# Shaping a nanobody against a DUF86 protein

The surface this nanobody covers is mainly the C-terminal helix of a DUF86 domain-containing protein from Bacteroidia, with a small part of an N-terminal helix. All structures and binding outcomes here are computed, not measured.

Target: MFDTELALDTLSQIKDTLSMIMARTSHIHKVDDFYMNESGMILLDSVCMKLVAVGEAIKNLDKITNKELLLKYPAVNWKDIKGMRDIIVHHYFDIDASVILYSLQKEVPDLYSTICVMLRDLSR

Starting nanobody: EVKLVESGGGLVQPGGSLRLSCAASGSISSLIFIGWYRQTPGKQRDLVADITPNGVADYGDSVKGRFTISRDNTKNTVYLQMNSLKPEDTAVYYCYGRPSPGVSYWGQGTQVTVSS

The predicted pose of the binder on its target:
């Protein structure tokens, strides 16, 4: 099997990070909301950094779990989530805020929900 | 320490309904999950239902379609709506929550009896 305690720790870190992203971006509904002032642009940078961290943590979770855990939760496109880190890193100076907004609106809530379920299932 | 207190148990006829409540002395939003187990004498506790902080429910096979778990984070309360009750649902129902892996909070239990 795999190291369940390490997997639970990793899941908890992902959950907390996603919760923070959602809380900080609750007022962001359109691309222009990032660009209204300096704090919005700082927020965009922070969100990008946190999404990179989430992508890395999910890659690590997949390694910790011998690539067996994520398969049980097919509602999330795990390849896209892991690839989000690579997209941000490779396009650092020209990141498209519409891509980030899409992630916040569509991917982050579904990912958060799935992480909560994984954490519950492994904690039983 | 979070204390869990069940209410709403009682005697009901087959086919009837009951609603159980579990009131927590602290925030249920911080729990990994919260839900219900039940136990008949001489048997192990069985999962009835549980629910994640963001509202994703899971159910034991024998209660799917008949029972509904829900949560109210503002009241720190979890509900179990039990419909189409059968004699085999007779048990002590325990509220159960987990704040972290390896730590468990249990209520004292509430008796549900379905008389035939």
């Amino acid at each position: 099997m795999f190291d369940t305690e390490l997997a639970l720790d990793t899941l908890s870190q992902i959950k907390d990070t996603l919760s923070m992203i959602m809380a900080r971006t609750s007022h962001i509904h359109k691309v222009d909301d990032f660009y209204m002032n300096e704090s919005g642009m700082i927020l965009l940078d922070s969100v990008c950094m946190k999404l990179v961290a989430v992508g890395e943590a999910i890659k690590n979770l997949d390694k910790i779990t011998n690539k067996e855990l994520l398969l049980k939760y097919p509602a999330v496109n795990w390849k896209d989530i892991k690839g989000m880190r690579d997209i941000i890193v490779h396009h650092y100076f020209d990141i498209d805020a519409s891509v980030i907004l899409y992630s916040l609106q569509k991917e982050v809530p579904d990912l958060y929900s799935t992480i909560c379920v994984m954490l519950r299932d492994l904690s039983r | 320490e979070v204390k869990l207190v069940e209410s709403g148990g009682g005697l009901v006829q087959p086919g009837g309904s009951l609603r159980l409540s579990c009131a927590a002395s602290g925030s249920i939003s911080s729990l990994i999950f919260i839900g219900w187990y039940r136990q008949t004498p001489g048997k192990q506790r069985d999962l009835v239902a549980d629910i994640t902080p963001n509202g994703v429910a899971d159910y034991g096979d024998s209660v799917k379609g008949r029972f509904t778990i829900s949560r109210d984070n503002t009241k720190n309360t979890v509900y179990l709506q039990m419909n189409s009750l059968k004699p085999e649902d007779t048990a002590v129902y325990y509220c159960y929550g987990r704040p972290s892996p390896g730590v468990s909070y249990w209520g004292q239990g509430t008796q549900v009896t379905v008389s035939s």

Residues are numbered sequentially along each chain, without antibody numbering. On the target, the covered stretch runs from Tyr112 to Arg124, with Leu8 nearby. Every change is in the binder, and each variant is compared with its parent, the best design so far.

## T52I

Does T52I make this a better binder?

Result: No, it is predicted to be worse. In CDR2, Thr52 rests against target Cys116, Val117 and Arg120. With isoleucine, the model cannot place the binder reliably. Threonine's smaller size or its hydroxyl may suit this partly polar spot.

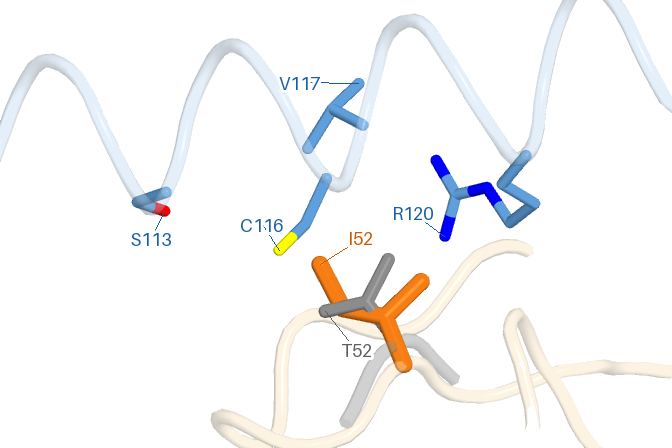
T52I beside target Cys116, Val117 and Arg120, with the old side chain gray, the new one orange and target residues blue. Dashes in these pictures mark polar contacts in a single prediction; the description keeps to bonds found in a majority of the models.

## I32V

Does I32V gain or lose affinity?

Result: It loses predicted affinity. Ile32, in CDR1, lies against target Leu119, Arg120 and Ser123. Valine leaves the pose uncertain, perhaps because it is a carbon shorter and covers less of this patch.

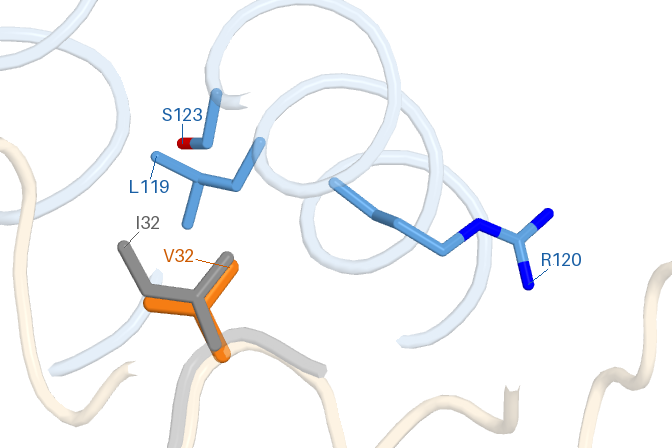
I32V near target Leu119, Arg120 and Ser123.

## F33Y, I51T and D58S

Are F33Y, I51T and D58S together favourable for binding?

Result: No, strongly unfavourable in the prediction. In the parent, Phe33 meets target Arg120, Ser123 and Arg124, Ile51 grazes Arg120, and Asp58 forms a salt bridge with Arg124. No dependable pose emerges. Serine cannot supply the bridge's negative charge, but no change can be blamed alone.

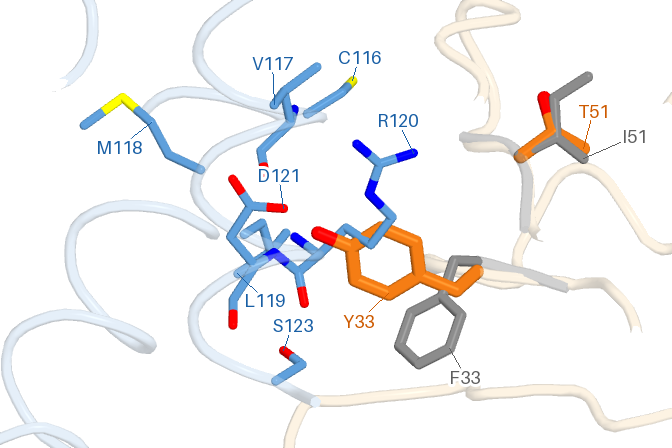
F33Y and I51T overlaid on the parent's pose, near target Arg120 and Ser123.

## D58F

Up, down or flat: where does D58F take binding?

Result: Sharply down, as modelled. Phenylalanine removes the CDR2 carboxylate that pairs with target Arg124, and the binder's placement becomes unclear. A nonpolar ring seems a poor substitute for that charge.

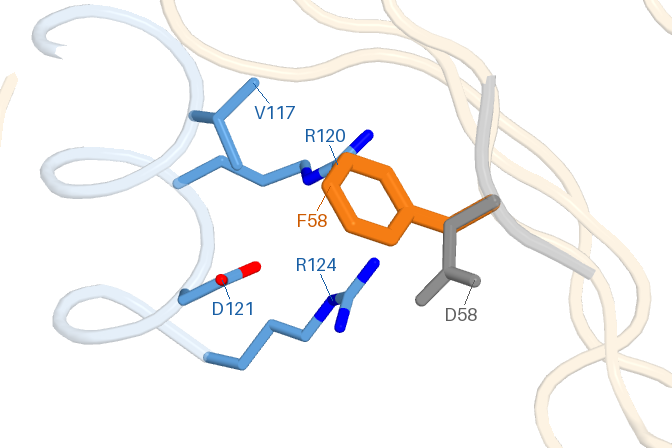
D58F overlaid on the parent's pose, near target Arg120 and Arg124.

## N54Y

Does N54Y improve the binder?

Result: No, it is predicted to be much worse. Asn54, in CDR2, touches target Tyr112 and Ser113 and hydrogen-bonds to the serine. Tyrosine gives no trustworthy pose and may be too large to make this close polar contact.

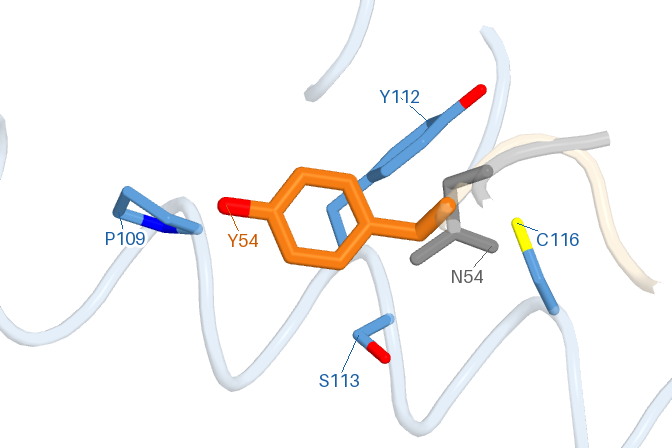
N54Y near target Tyr112 and Ser113.

## I32E, R98H and P101V

Is affinity gained or lost with I32E, R98H and P101V?

Result: Much predicted affinity is lost. The parent's Ile32 covers target Leu119, while in CDR3, Arg98 hydrogen-bonds to the backbone of target Ser123 and Pro101 contacts Leu8. The variant has no settled pose. A charge beside leucine or a looser loop could contribute, but the effects are inseparable.

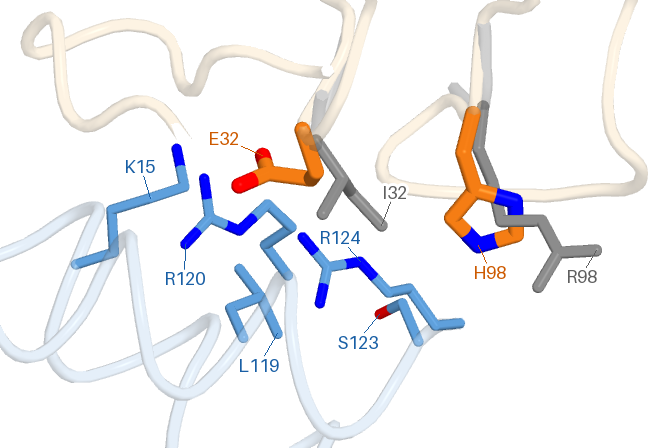
I32E and R98H overlaid on the parent's pose, near target Leu119 and Ser123.

## N54E

Is N54E a favourable change?

Result: No, it is computed to be very unfavourable. Glutamate replaces the amide bonded to target Ser113 with a longer, charged group, and the docking becomes unreliable. Length, charge or both may be at fault.

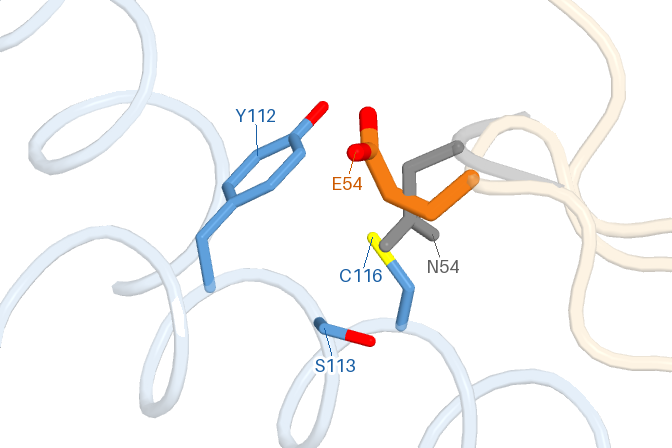
N54E near target Tyr112, Ser113 and Cys116.

## D58Y

Does binding go up, down or stay flat with D58Y?

Result: Predicted binding goes far down. Tyrosine cannot form aspartate's salt bridge with target Arg124, and the pose is again unresolved. Adding a hydroxyl to the ring apparently does not replace the charge.

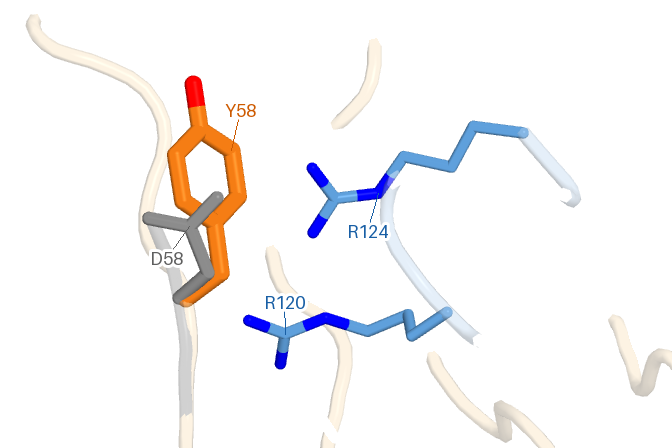
D58Y overlaid on the parent's pose, near target Arg120 and Arg124.

## D50E

Does D50E make a better binder?

Result: No, a much worse one by prediction. Asp50, in CDR2, forms salt bridges with target Arg120 and Arg124. Glutamate keeps the charge yet yields no credible pose, suggesting that its extra carbon puts the carboxylate out of position.

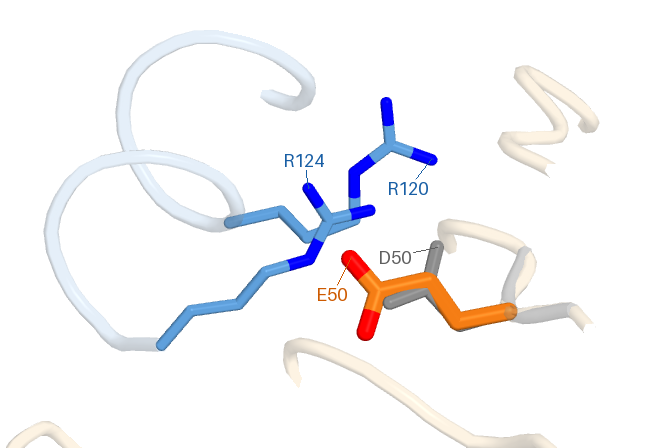
D50E overlaid on the parent's pose, near target Arg120 and Arg124.

## I51T, Y96K and R98S

Do I51T, Y96K and R98S together gain or lose affinity?

Result: They gain predicted affinity, and this variant becomes the parent. Thr51 grazes target Arg120 as isoleucine did, and neither residue at 96 holds a steady contact. Ser98 gives up arginine's hydrogen bond to the target Ser123 backbone. Elsewhere, Asp58 sits more snugly against Arg124, while Ile32 loosens from Leu119 and Ser123. These contacts do not explain the gain, and no single change earns the credit.

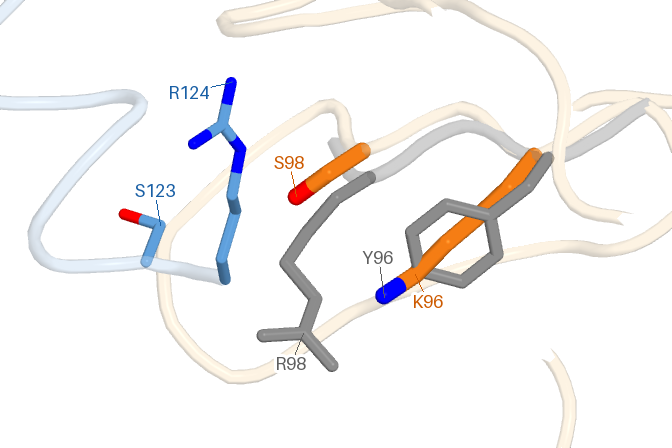
R98S and Y96K with target Ser123 and Arg124.

## I32L, D50G and T52S

Is the combination I32L, D50G and T52S favourable?

Result: No, it is modelled as highly unfavourable, with an uncertain pose. Ile32 now only skims the target helix. Glycine removes Asp50's bridges to target Arg120 and Arg124, and serine trims Thr52 beside Cys116 and Val117. The missing charge is a plausible cause, though not isolated.

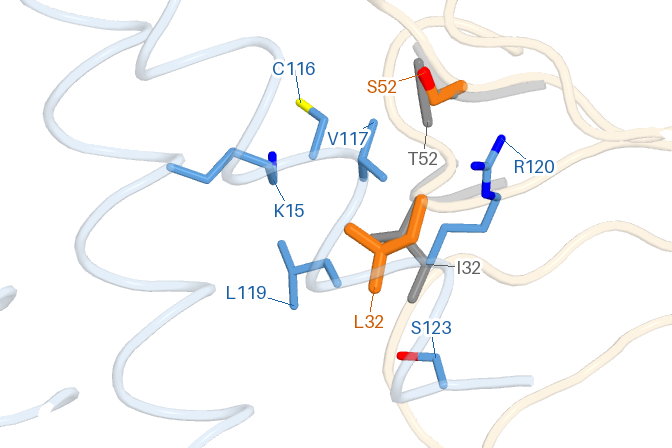
I32L and T52S overlaid on the parent's pose, near target Cys116, Val117 and Leu119.

## V56Y

Up, down or flat: how does V56Y affect binding?

Result: Steeply down in the prediction. Val56, in CDR2, lies against target Val117, and its backbone hydrogen-bonds to Arg120. Tyrosine still touches Val117 and reaches target Tyr73 and Ala75, hydrogen-bonding to their backbones, but the Arg120 bond disappears and the binder shifts. Asp58 gains a salt bridge with Arg120 while Asp50 loses its bridge with Arg124. The large ring seems to win new contacts at the expense of the original fit.

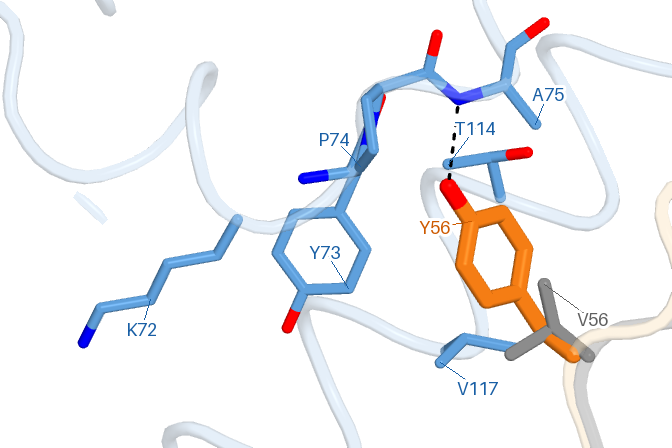
V56Y near target Tyr73, Ala75 and Val117, with the parent overlaid on the variant's pose.

## I32N

Does I32N give a better binder?

Result: No, the prediction is worse. Ile32 brushes target Cys116, Leu119, Arg120 and Ser123. Asparagine is similarly peripheral, trading Ser123 for Lys15. Such faint contacts explain little, though an amide may suit Leu119 less well than a hydrocarbon.

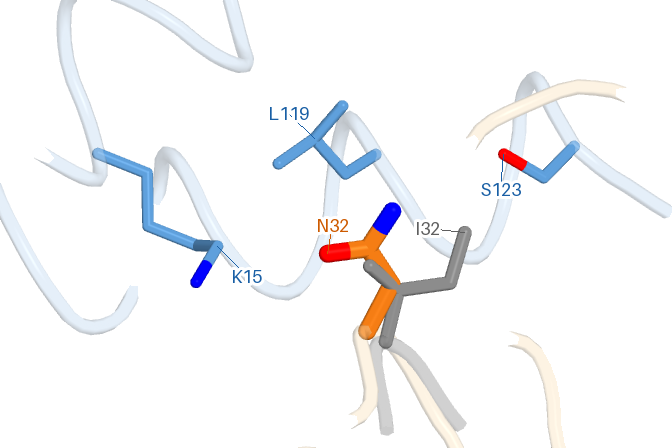
I32N near target Lys15, Leu119 and Ser123.

## I32M, D50V and T51N

Do I32M, D50V and T51N raise or lower affinity?

Result: They greatly lower predicted affinity, and no clear pose remains. Ile32 and Thr51 touch the target only lightly, whereas Asp50 pairs with target Arg120 and Arg124. Putting nonpolar valine beside those charges is the likeliest, though unproven, cause.

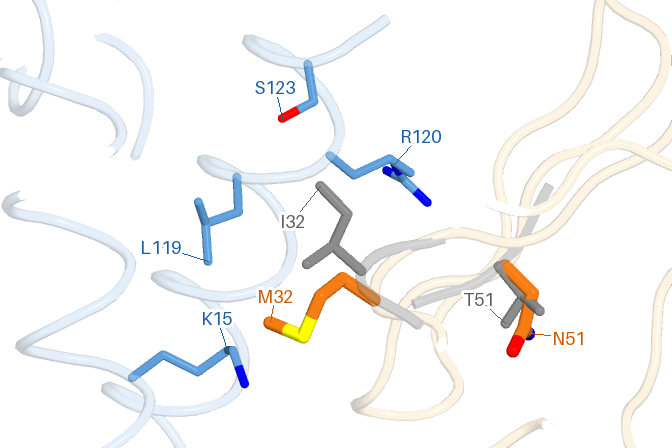
I32M and T51N overlaid on the parent's pose, near target Leu119 and Arg120.

## I32L, D50A and V56N

Are I32L, D50A and V56N favourable as a set?

Result: No, they are predicted to be very unfavourable, leaving the placement in doubt. Alongside the swap at peripheral position 32, alanine removes Asp50's salt bridges and asparagine puts a polar group where Val56 meets target Val117. Either could matter.

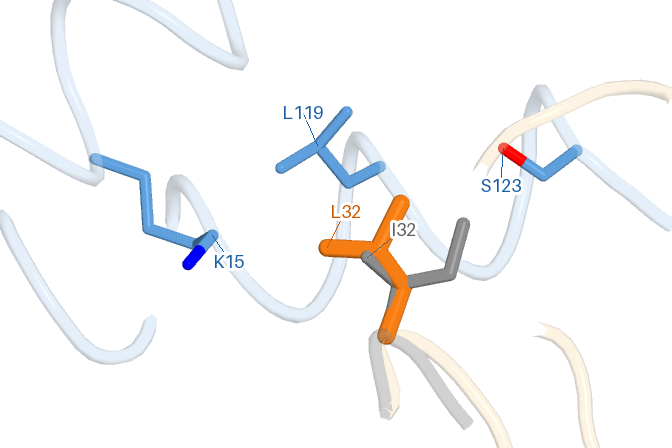
I32L overlaid on the parent's pose, near target Lys15, Leu119 and Ser123.

## F33S, N54D and V56L

Is binding up, down or flat with F33S, N54D and V56L?

Result: Far down, as computed. Ser33 still touches target Arg120 and hydrogen-bonds to Ser123, where phenylalanine lay. Asp54 keeps the hydrogen bond to Ser113 but loses the close fit against it and Tyr112. Leu56 keeps the backbone bond to Arg120 but leaves Val117. Hydrogen bonds apparently do not compensate for the lost packing.

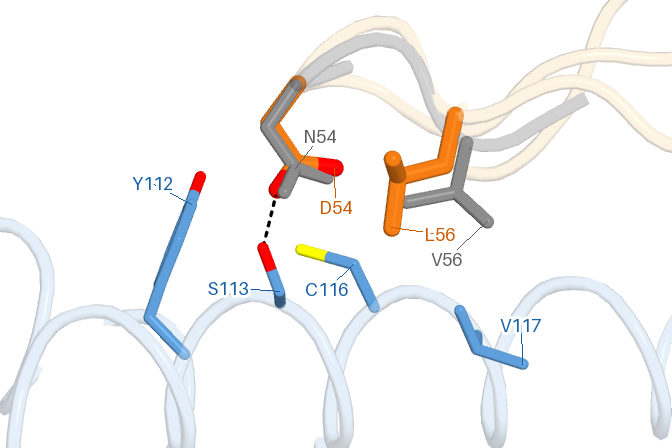
N54D and V56L near target Tyr112, Ser113 and Val117.

## T51I, T52I and S98Q

Do T51I, T52I and S98Q make a better binder?

Result: No, a far worse one is predicted. Ile51 loses threonine's faint touch on target Arg120, while Ile52 retains the contacts with Cys116, Val117 and Arg120. Gln98, unlike serine, reaches Ser123 and hydrogen-bonds to its backbone. Ile32 settles against Leu119 and Arg120, but Asn54 loosens from Ser113. The contacts do not account for so large a drop, although T52I also fared poorly alone.

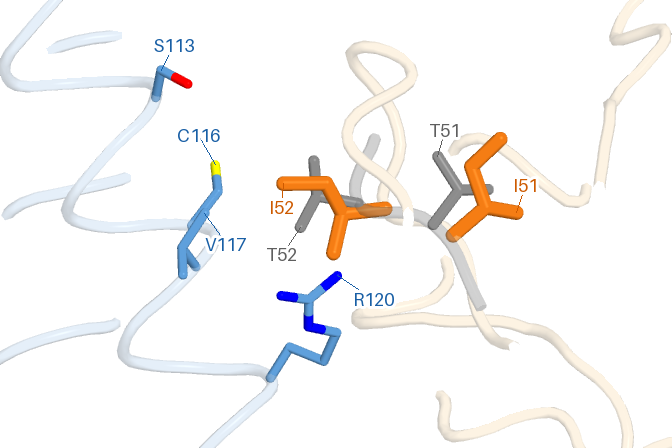
T52I and T51I near target Cys116, Val117 and Arg120.

## N54T

Does N54T gain or lose affinity?

Result: It gains predicted affinity and is kept. Like asparagine, threonine rests against target Tyr112 and Ser113 and hydrogen-bonds to Ser113. The unchanged contacts do not explain the gain, but a compact, branched side chain may hold its hydroxyl in place more readily.

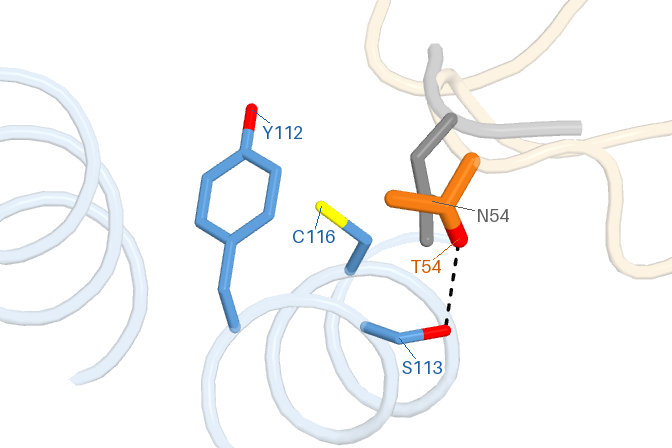
N54T near target Tyr112, Ser113 and Cys116.

## The resulting design

The best design carries I51T, N54T, Y96K and R98S. It is predicted to bind far better than the starting nanobody, with a confidently modelled interface.

Final nanobody: EVKLVESGGGLVQPGGSLRLSCAASGSISSLIFIGWYRQTPGKQRDLVADTTPTGVADYGDSVKGRFTISRDNTKNTVYLQMNSLKPEDTAVYYCKGSPSPGVSYWGQGTQVTVSS

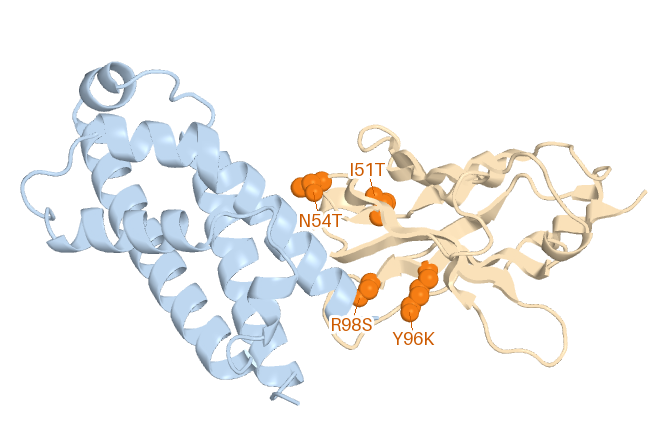
The whole final complex, with the target pale blue, the binder pale orange and side chains that differ from the start as orange spheres.

## What this target wants

The predictions favor an interface carried by CDR2, with aspartates at binder positions 50 and 58. Asp50 pairs with target Arg120 and Arg124, and Asp58 with Arg124. Even glutamate is disfavored at 50, as are aromatic rings at 58.

Along the helix, they favor compact side chains: Thr52 against target Cys116, Val117 and Arg120, Thr54 hydrogen-bonded to Ser113, and Val56 against Val117 with its backbone bonded to Arg120. Avoid isoleucine at 52, tyrosine or glutamate at 54, and tyrosine at 56.

Around this core, the binder's Phe33 covers target Arg120 and Ser123, Pro53 touches Cys116, and Pro101 touches Leu8, though none is tested alone. Isoleucine is preferred to valine or asparagine at 32, despite its light contact in the later designs. Thr51, Lys96 and Ser98 are supported only as a set. Overall, the predictions favor preserving the charge pairs and close fit over adding bulk or extra hydrogen bonds.